# Mutating a minibinder against an SMI1/KNR4 family protein

The target is an SMI1/KNR4 family protein from Polyangia, possibly a single domain of it.

Target sequence: MAKNRIYAACEAMDDDFNFFRGGPPGAAAIAALEAELGRPLPPGHRELVAAAGCVAVVANDKVWPAPQAYEIRPRWQMIRGLELFGVAPSGHPLELAGKRAELVELTEDEDLIPLGKVIGVNRWLCADVDGDVQWWEQDEGAFVDGVVEAVEEFLDQLAKDKQKIKKEGVQRS

Starting binder sequence: RSEGNRLYFRDPDAAEQYVKYMMYKNGDTPGPSEETLAKLEKYAPYYEFENGRSAPELILSIAERYRAR

Predicted complex (target, then binder):
């Protein structure tokens, strides 16, 4: 049985990361979500939701300390994880349906589907009406090849950045 | 039976990091606000370890420990 590539990439992160997930929601719950959105979830993301509901991967504070209030760090050191939204208890931070208004506020685009968000900065993974996948930050989107490719690339870089933190520590002023 | 409203944690360290994650989402520092505690309690019926053991007592006890500090 083939494993979902996104789930596998999250699961493969080492013990310096923590992994939270939901459970498989069933076809009816996914259909209800897609009906609420007015269109299907993009490939890769739909399969993740089917396998795990929702996920988050977060660097462990003991290895990569979260910034304290007023702490100044290079921006890349603020990027400590990834949320992938889907089916979750109503109102939970990983519930996809509850994220649309926040994404509209950021992008001024009512048609984007929120797929995920970077932990530490206001960068979102989203899908447009054509099913094309983008990273959105500030007032721009940047297209990617797909959800799987975007997540695998992000997590690979995150793992490299964590190893740099372990070797050199965080930069503080 | 659907598991779509469950939240799974690999081990107690993941449960502790989840409490910190919920604080982060609400902007809480140094300990959980009343709003975060209410959300942790609201979702308590959904918390489970991947081995099938119940997680709500540990998660809520971690949150109380952080509030007491």
């Amino acid at each position: 049985m083939a494993k979902n590539r996104i789930y596998a990439a999250c699961e493969a992160m080492d013990d310096d990361f923590n992994f939270f997930r939901g459970g498989p929601p069933g076809a009816a719950a996914i259909a209800a979500l897609e009906a609420e959105l007015g269109r299907p979830l993009p490939p890769g993301h739909r399969e993740l939701v089917a396998a795990a509901g929702c996920v988050a991967v977060v660097a462990n504070d003991k290895v990569w300390p979260a910034p304290q209030a007023y702490e100044i760090r290079p921006r890349w050191q603020m990027i400590r994880g990834l949320e992938l939204f889907g089916v979750a208890p109503s109102g939970h931070p990983l519930e996809l349906a509850g994220k649309r208004a926040e994404l509209v506020e950021l992008t001024e685009d009512e048609d984007l589907i929120p797929l995920g968000k970077v932990i530490g900065v206001n960068r979102w993974l989203c899908a447009d009406v054509d099913g094309d996948v983008q990273w959105w930050e500030q007032d721009e989107g940047a297209f990617v090849d797909g959800v799987v490719e975007a997540v695998e690339e992000f997590l690979d870089q995150l793992a490299k950045d964590k190893q740099k933190i372990k070797k050199e520590g965080v930069q503080r002023s | 039976r659907s598991e779509g409203n469950r939240l799974y944690f690999r081990d107690p360290d993941a449960a502790e990091q989840y409490v910190k994650y919920m604080m982060y989402k609400n902007g809480d520092t140094p300990g959980p606000s009343e709003e975060t505690l209410a959300k942790l309690e609201k979702y308590a019926p959904y918390y489970e370890f991947e081995n099938g053991r119940s997680a709500p007592e540990l998660i809520l006890s971690i949150a109380e420990r952080y509030r007491a500090r």

All structures and binding effects described here are computed predictions, not experimental findings.

## Step 1: Gly4 and Gln17

The binder takes leucine in place of Gly4 and lysine in place of Gln17, and ranks far below the starting baseline. Gly4 sits in a loop that grazes target Gly23 to Pro25, while Gln17, in the first helix, rests against target Asn18 and Asn60. The variant cannot be placed reliably, so there are no new contacts to explain the drop.

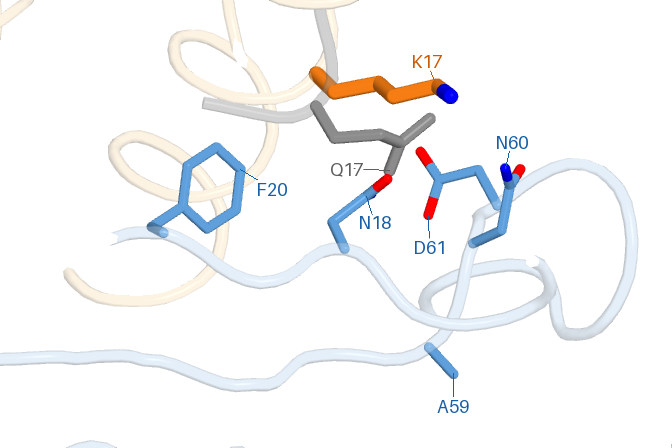
Lysine in place of binder Gln17 near target Asn18, Asn60 and Asp61, with the old side chain gray, the new one orange and target residues blue. The close-ups each come from a single predicted structure, whose polar contacts are dashed; the description keeps to bonds found in a majority of the models.

## Step 2: Ser2 and Tyr21

With aspartate in place of Ser2 and tryptophan in place of Tyr21, predicted binding is stronger, and both mutations enter the baseline. In the first helix, Trp21 keeps tyrosine's contacts with target Phe20, Glu83 and Pro93, including the hydrogen bond to Glu83, and trades Ile119 for His92 and Leu94. An indole plausibly suits this site by covering more surface while still donating a hydrogen bond. Asp2 may also contribute: it lies against target Pro25 and Gly26, bonding to the backbone of Gly26 where serine used Pro25.

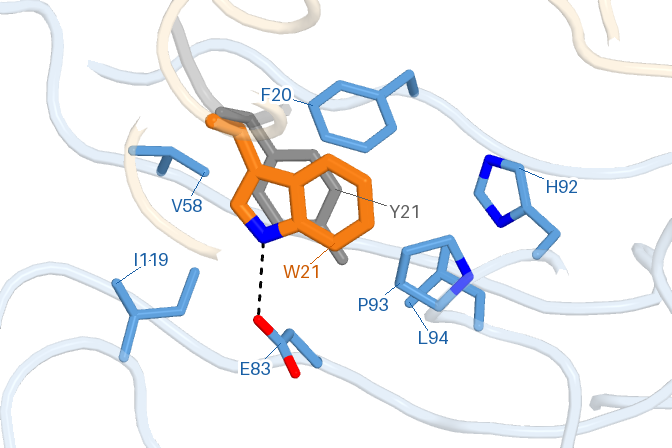
Tryptophan in place of binder Tyr21, among target Phe20, Glu83, His92, Pro93 and Leu94.

## Step 3: Phe9 and Trp21

Leucine in place of Phe9, with lysine in place of Trp21, is strongly disfavored by the calculation. Both original rings lean on target Phe20, one from the binder's strand and one from its helix. No dependable complex emerges, but a flexible, charged lysine seems a poor substitute for the broad indole.

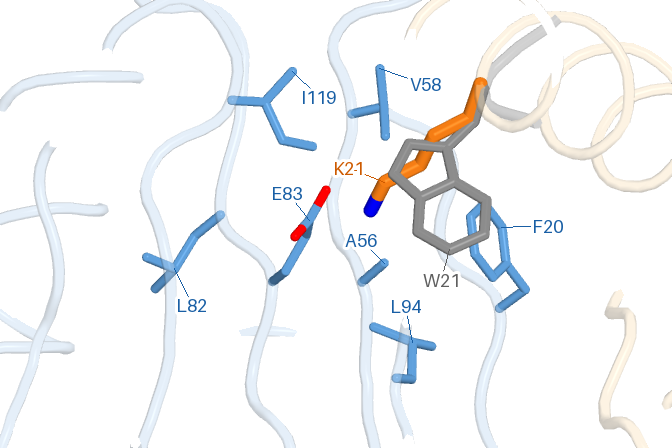
Lysine in place of binder Trp21, overlaid on the baseline pose near target Phe20, Glu83 and Leu94.

## Step 4: Leu7, Phe9 and Tyr43

Isoleucine in place of Leu7, leucine in place of Phe9 and phenylalanine in place of Tyr43 leave the ranking essentially unchanged, and are not carried forward. Ile7 still meets target Pro89 and His92, and Leu9 still meets target Phe20, which points to Lys21 as the likelier problem in step 3. In the second helix, Phe43 keeps the ring contacts but lacks the hydroxyl that bonded to the target backbone. New hydrogen bonds from binder Glu3, Arg10 and Gln17 may offset this and other losses.

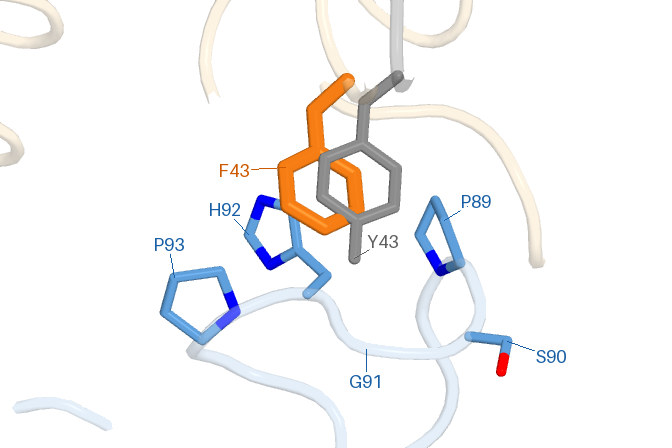
Phenylalanine in place of binder Tyr43, beside target Pro89, Gly91 and His92.

## Step 5: Leu7 and Tyr43

Predicted binding is much weaker with methionine in place of Leu7 and leucine in place of Tyr43. Met7 reaches further, adding target Arg21, Gly22 and Cys54. Leu43, however, retains only target His92, and binder Trp21 loses its hydrogen bond to target Glu83. Since phenylalanine was tolerated, position 43 may need a ring, though methionine could share the blame.

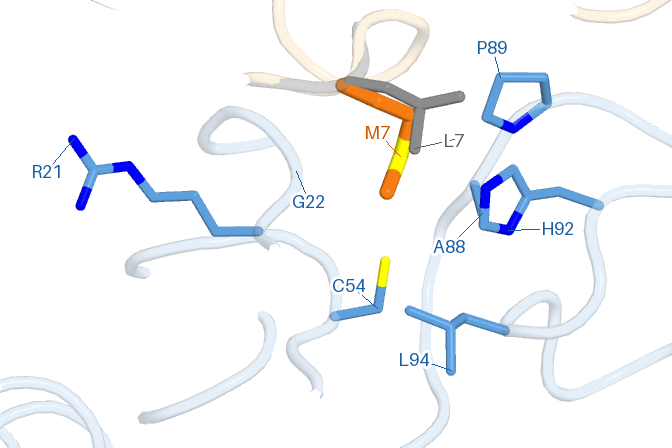
Methionine in place of binder Leu7, with target Arg21, Gly22, Cys54, Pro89 and His92.

## Step 6: Asp2, Arg6 and Glu50

This step puts serine in place of Asp2, phenylalanine in place of Arg6 and isoleucine in place of Glu50, and ranks far lower. The backbone hydrogen bond from position 6 to target Gly23 survives, but the binder shifts. Ser2 has no stable partner, binder Glu3 lets go of target Gly23 and Pro24, and Ile50 cannot replace the salt bridge to target Arg21. Any of these losses could matter.

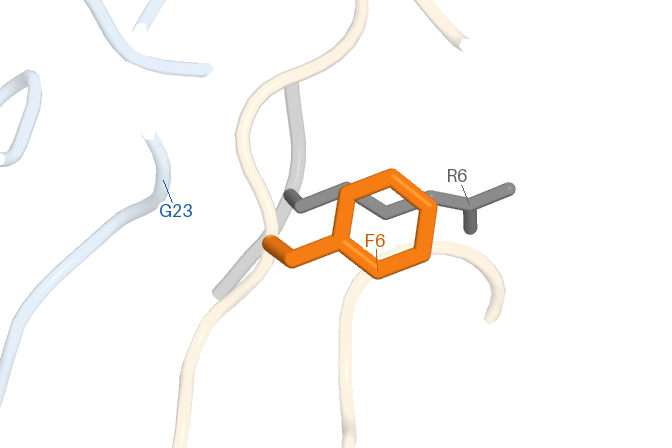
Phenylalanine in place of binder Arg6, next to target Gly23.

## Step 7: Arg6 and Tyr8

Asparagine in place of Arg6, together with glutamine in place of Tyr8, is predicted to impair binding. Both positions keep their backbone pairing with the target, and Gln8 adds a hydrogen bond to target Arg21. Gone are the ring's contacts along target Arg21 to Gly23 and the hold of binder Asp2 on target Pro25 and Gly26. Backbone pairing here apparently benefits from side-chain support.

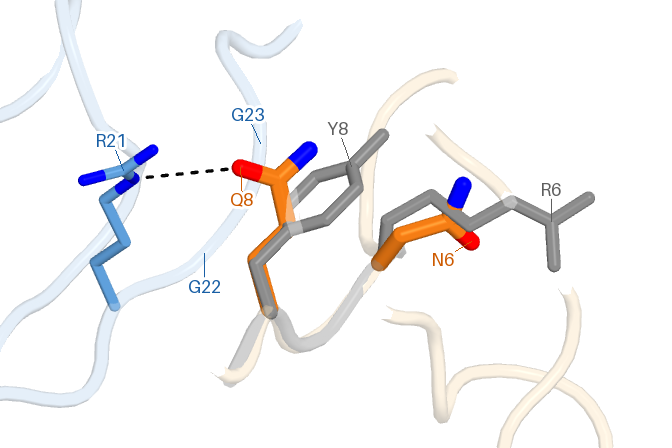
Glutamine in place of binder Tyr8 and asparagine in place of Arg6, along target Arg21, Gly22 and Gly23.

## Step 8: Leu7 and Asp13

The combination of isoleucine in place of Leu7 and alanine in place of Asp13 is computed to be highly unfavorable. The binder docks differently, with Ile7 against target Ile72 instead of Pro89 and His92. Isoleucine was tolerated in step 4, so suspicion falls on Ala13 in the first helix. Yet Asp13 only brushes target Asn18, Asn60 and Lys62 in the baseline, so its contacts hardly explain the result.

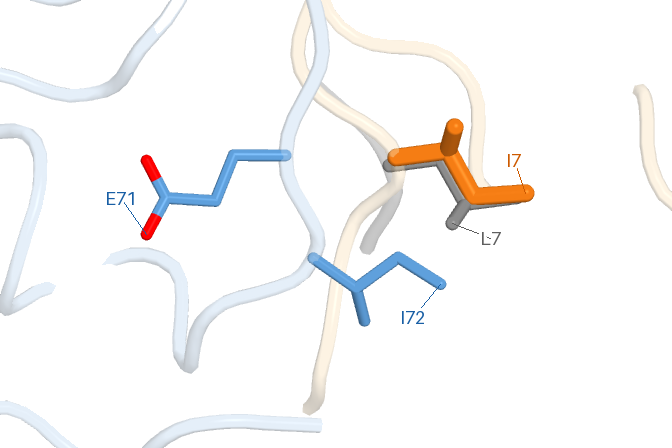
Isoleucine in place of binder Leu7 near target Glu71 and Ile72, with the old binder overlaid on the new pose.

## Step 9: Asn5, Tyr24 and Tyr46

With aspartate in place of Asn5, arginine in place of Tyr24 and histidine in place of Tyr46, the design ranks higher and becomes the baseline. In the first helix, position 24 gives up target Ile119 and Gly120 for a salt bridge to target Asp61, which also gains a hydrogen bond from binder Gln17. That pairing may outweigh repulsion from nearby target Arg80. Position 5 still skims target Pro89 and position 46 still rests on it. Arg24 makes the most visible change, but its contribution is not isolated.

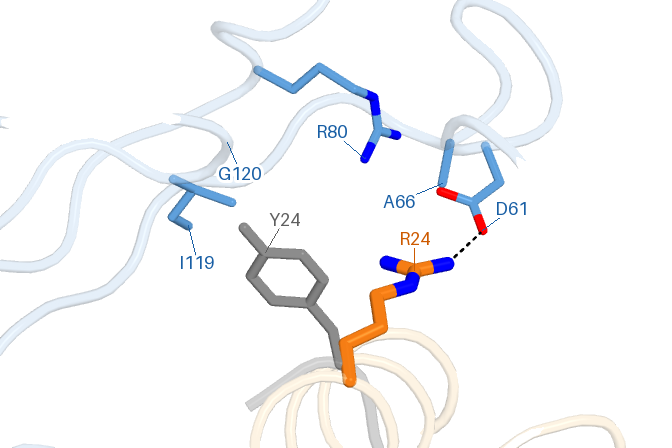
Arginine in place of binder Tyr24, with target Asp61, Arg80, Ile119 and Gly120.

## Step 10: Ala14 and Trp21

The calculation strongly disfavors methionine in place of Ala14 combined with isoleucine in place of Trp21. The binder moves, and neither new side chain finds a lasting contact. Isoleucine lacks both the indole's breadth and its donor for target Glu83, while methionine may be too large for alanine's spot near target Asn18 to Phe20.

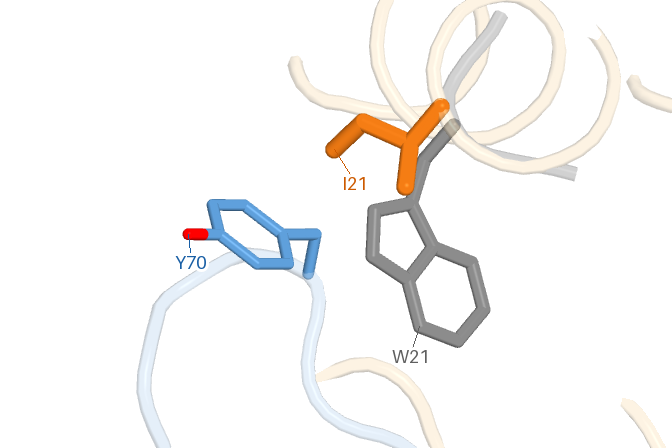
Isoleucine in place of binder Trp21, with target Tyr70 and the old binder overlaid on the new pose.

## Step 11: Asp2 and Gly4

Serine in place of Asp2 and alanine in place of Gly4 make predicted binding much weaker. The binder is displaced, position 2 leaves target Pro25 and Gly26, and binder Glu3 loses its backbone bond to target Pro24. Ala4 makes no consistent contact. Glycine may allow a loop shape that other residues resist, although the loss of Asp2 confounds that reading.

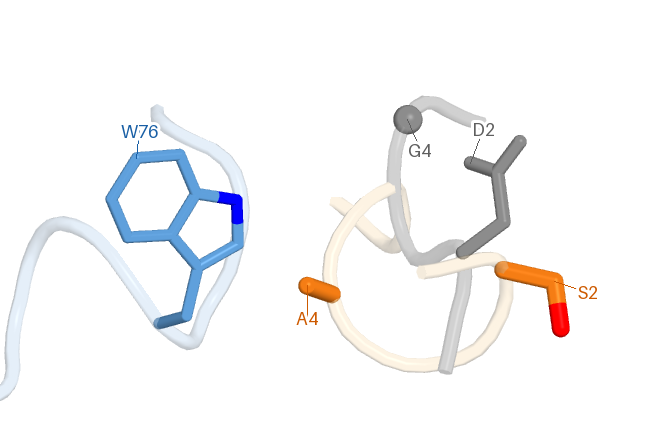
Alanine in place of binder Gly4 and serine in place of Asp2, with target Trp76 and the old binder overlaid on the new pose.

## Step 12: Arg1, Phe9 and Lys25

A variant with glutamine in place of Arg1, tyrosine in place of Phe9 and glutamate in place of Lys25 ranks far lower. Position 1 stays peripheral, and Tyr9 still contacts target Phe20. Glu25, in the first helix, gains a salt bridge to target Lys99 but now faces a like charge in target Glu83, the lysine's former partner. That may be a poor trade. Binder Gln17 also loses target Asn18, Val58 and Ala59.

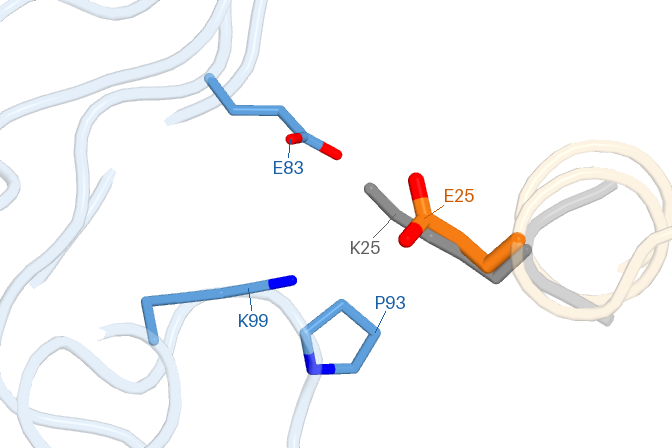
Glutamate in place of binder Lys25, near target Glu83, Pro93 and Lys99.

## Step 13: Leu7 and Arg24

Methionine in place of Leu7, with tyrosine in place of Arg24, is predicted to impair binding severely. Met7 again extends to target Gly22 and Cys54, while Tyr24 settles on target Ala66 and Pro67, forfeiting the Asp61 salt bridge. Binder Asp13 gains a bridge to target Lys62, but the added contacts apparently do not compensate.

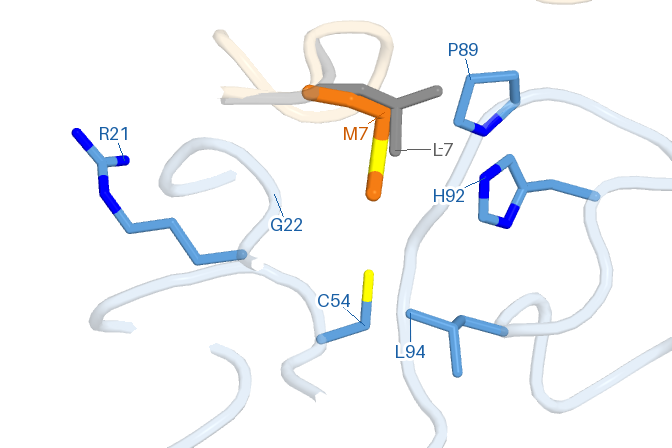
Methionine in place of binder Leu7, among target Gly22, Cys54, Pro89 and His92.

## Step 14: Asp2 and Arg10

Histidine in place of Asp2 and methionine in place of Arg10 are together computed to be very unfavorable. His2 loses the hydrogen bond to the backbone of target Gly26. Arg10, just past the binder's strand, forms a salt bridge with target Glu11 and lies on Phe19, whereas methionine only grazes them. Loosening both loop attachments probably accounts for the drop.

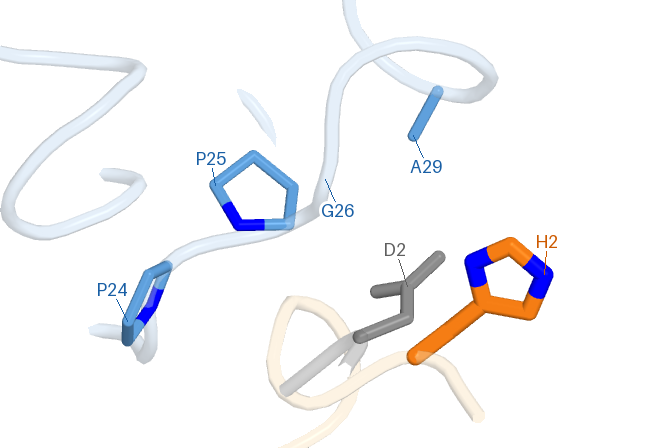
Histidine in place of binder Asp2, near target Pro25, Gly26 and Ala29.

## Step 15: Gly4, Met22 and Glu50

With arginine in place of Gly4, glutamate in place of Met22 and tyrosine in place of Glu50, the design ranks far below the baseline. No trustworthy arrangement is found. Judging from the old contacts, the mutations may crowd the binder's loop, put a charge against nonpolar target Pro93 and remove the salt bridge to target Arg21.

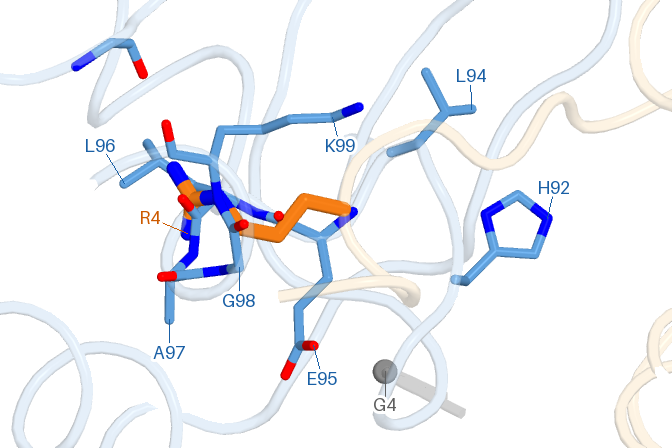
Arginine in place of binder Gly4, overlaid on the baseline pose near target His92, Leu94 and Glu95.

## Step 16: Arg10 and Arg24

Predicted binding is far weaker with tyrosine in place of Arg10 and glutamine in place of Arg24. Tyr10 has no persistent partner, and Gln24 scarcely reaches target Ala66 and Arg80. The arginines' salt bridges to target Glu11 and Asp61 both disappear, a likely cost that cannot be divided between them.

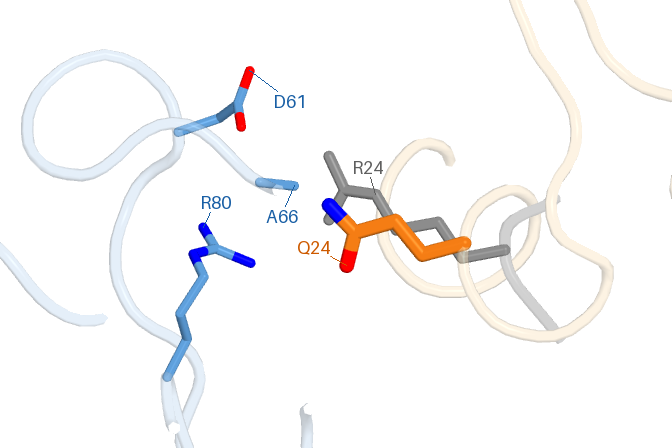
Glutamine in place of binder Arg24, with target Asp61, Ala66 and Arg80.

## The resulting design

The design from step 9 is the best overall and ranks higher than the start. It carries Asp2 and Trp21 from step 2, plus Asp5, Arg24 and His46.

Final binder sequence: RDEGDRLYFRDPDAAEQYVKWMMRKNGDTPGPSEETLAKLEKYAPHYEFENGRSAPELILSIAERYRAR

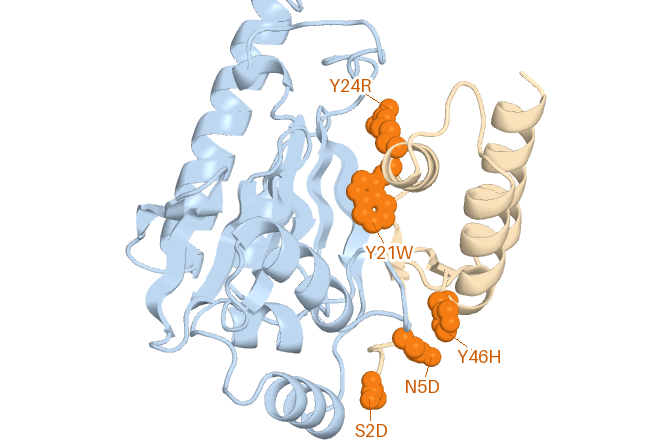
The final complex, with the target pale blue, the binder pale orange and side chains that differ from the start as orange spheres.

## What this target wants from a binder

Mutations came in groups, so preferences at single positions are inferences. The predictions favor a broad aromatic that can donate a hydrogen bond at binder position 21, covering target Phe20 and His92 to Leu94 while bonding to Glu83. Binder Tyr18 and Met22 flank it. Nonpolar side chains suit positions 7 and 9, and a ring suits position 43, against target Pro89 and His92.

Along target Arg21 to Gly26, the favored arrangement is backbone pairing supported by binder Tyr8, Asp2 and Gly4. Around this core, the predictions favor complementary charges: binder Arg10 with target Glu11, binder Lys20 and Arg24 with target Asp61, binder Lys25 with target Glu83, and binder Glu50 with target Arg21. Binder Gln17 adds hydrogen bonds to target Asn18, Ala59 and Asp61.

The calculations argue against removing the rings at binder positions 8, 21 and 43, replacing Asp2, Gly4 or possibly Asp13, lengthening Leu7 to methionine, and neutralizing or reversing the paired charges.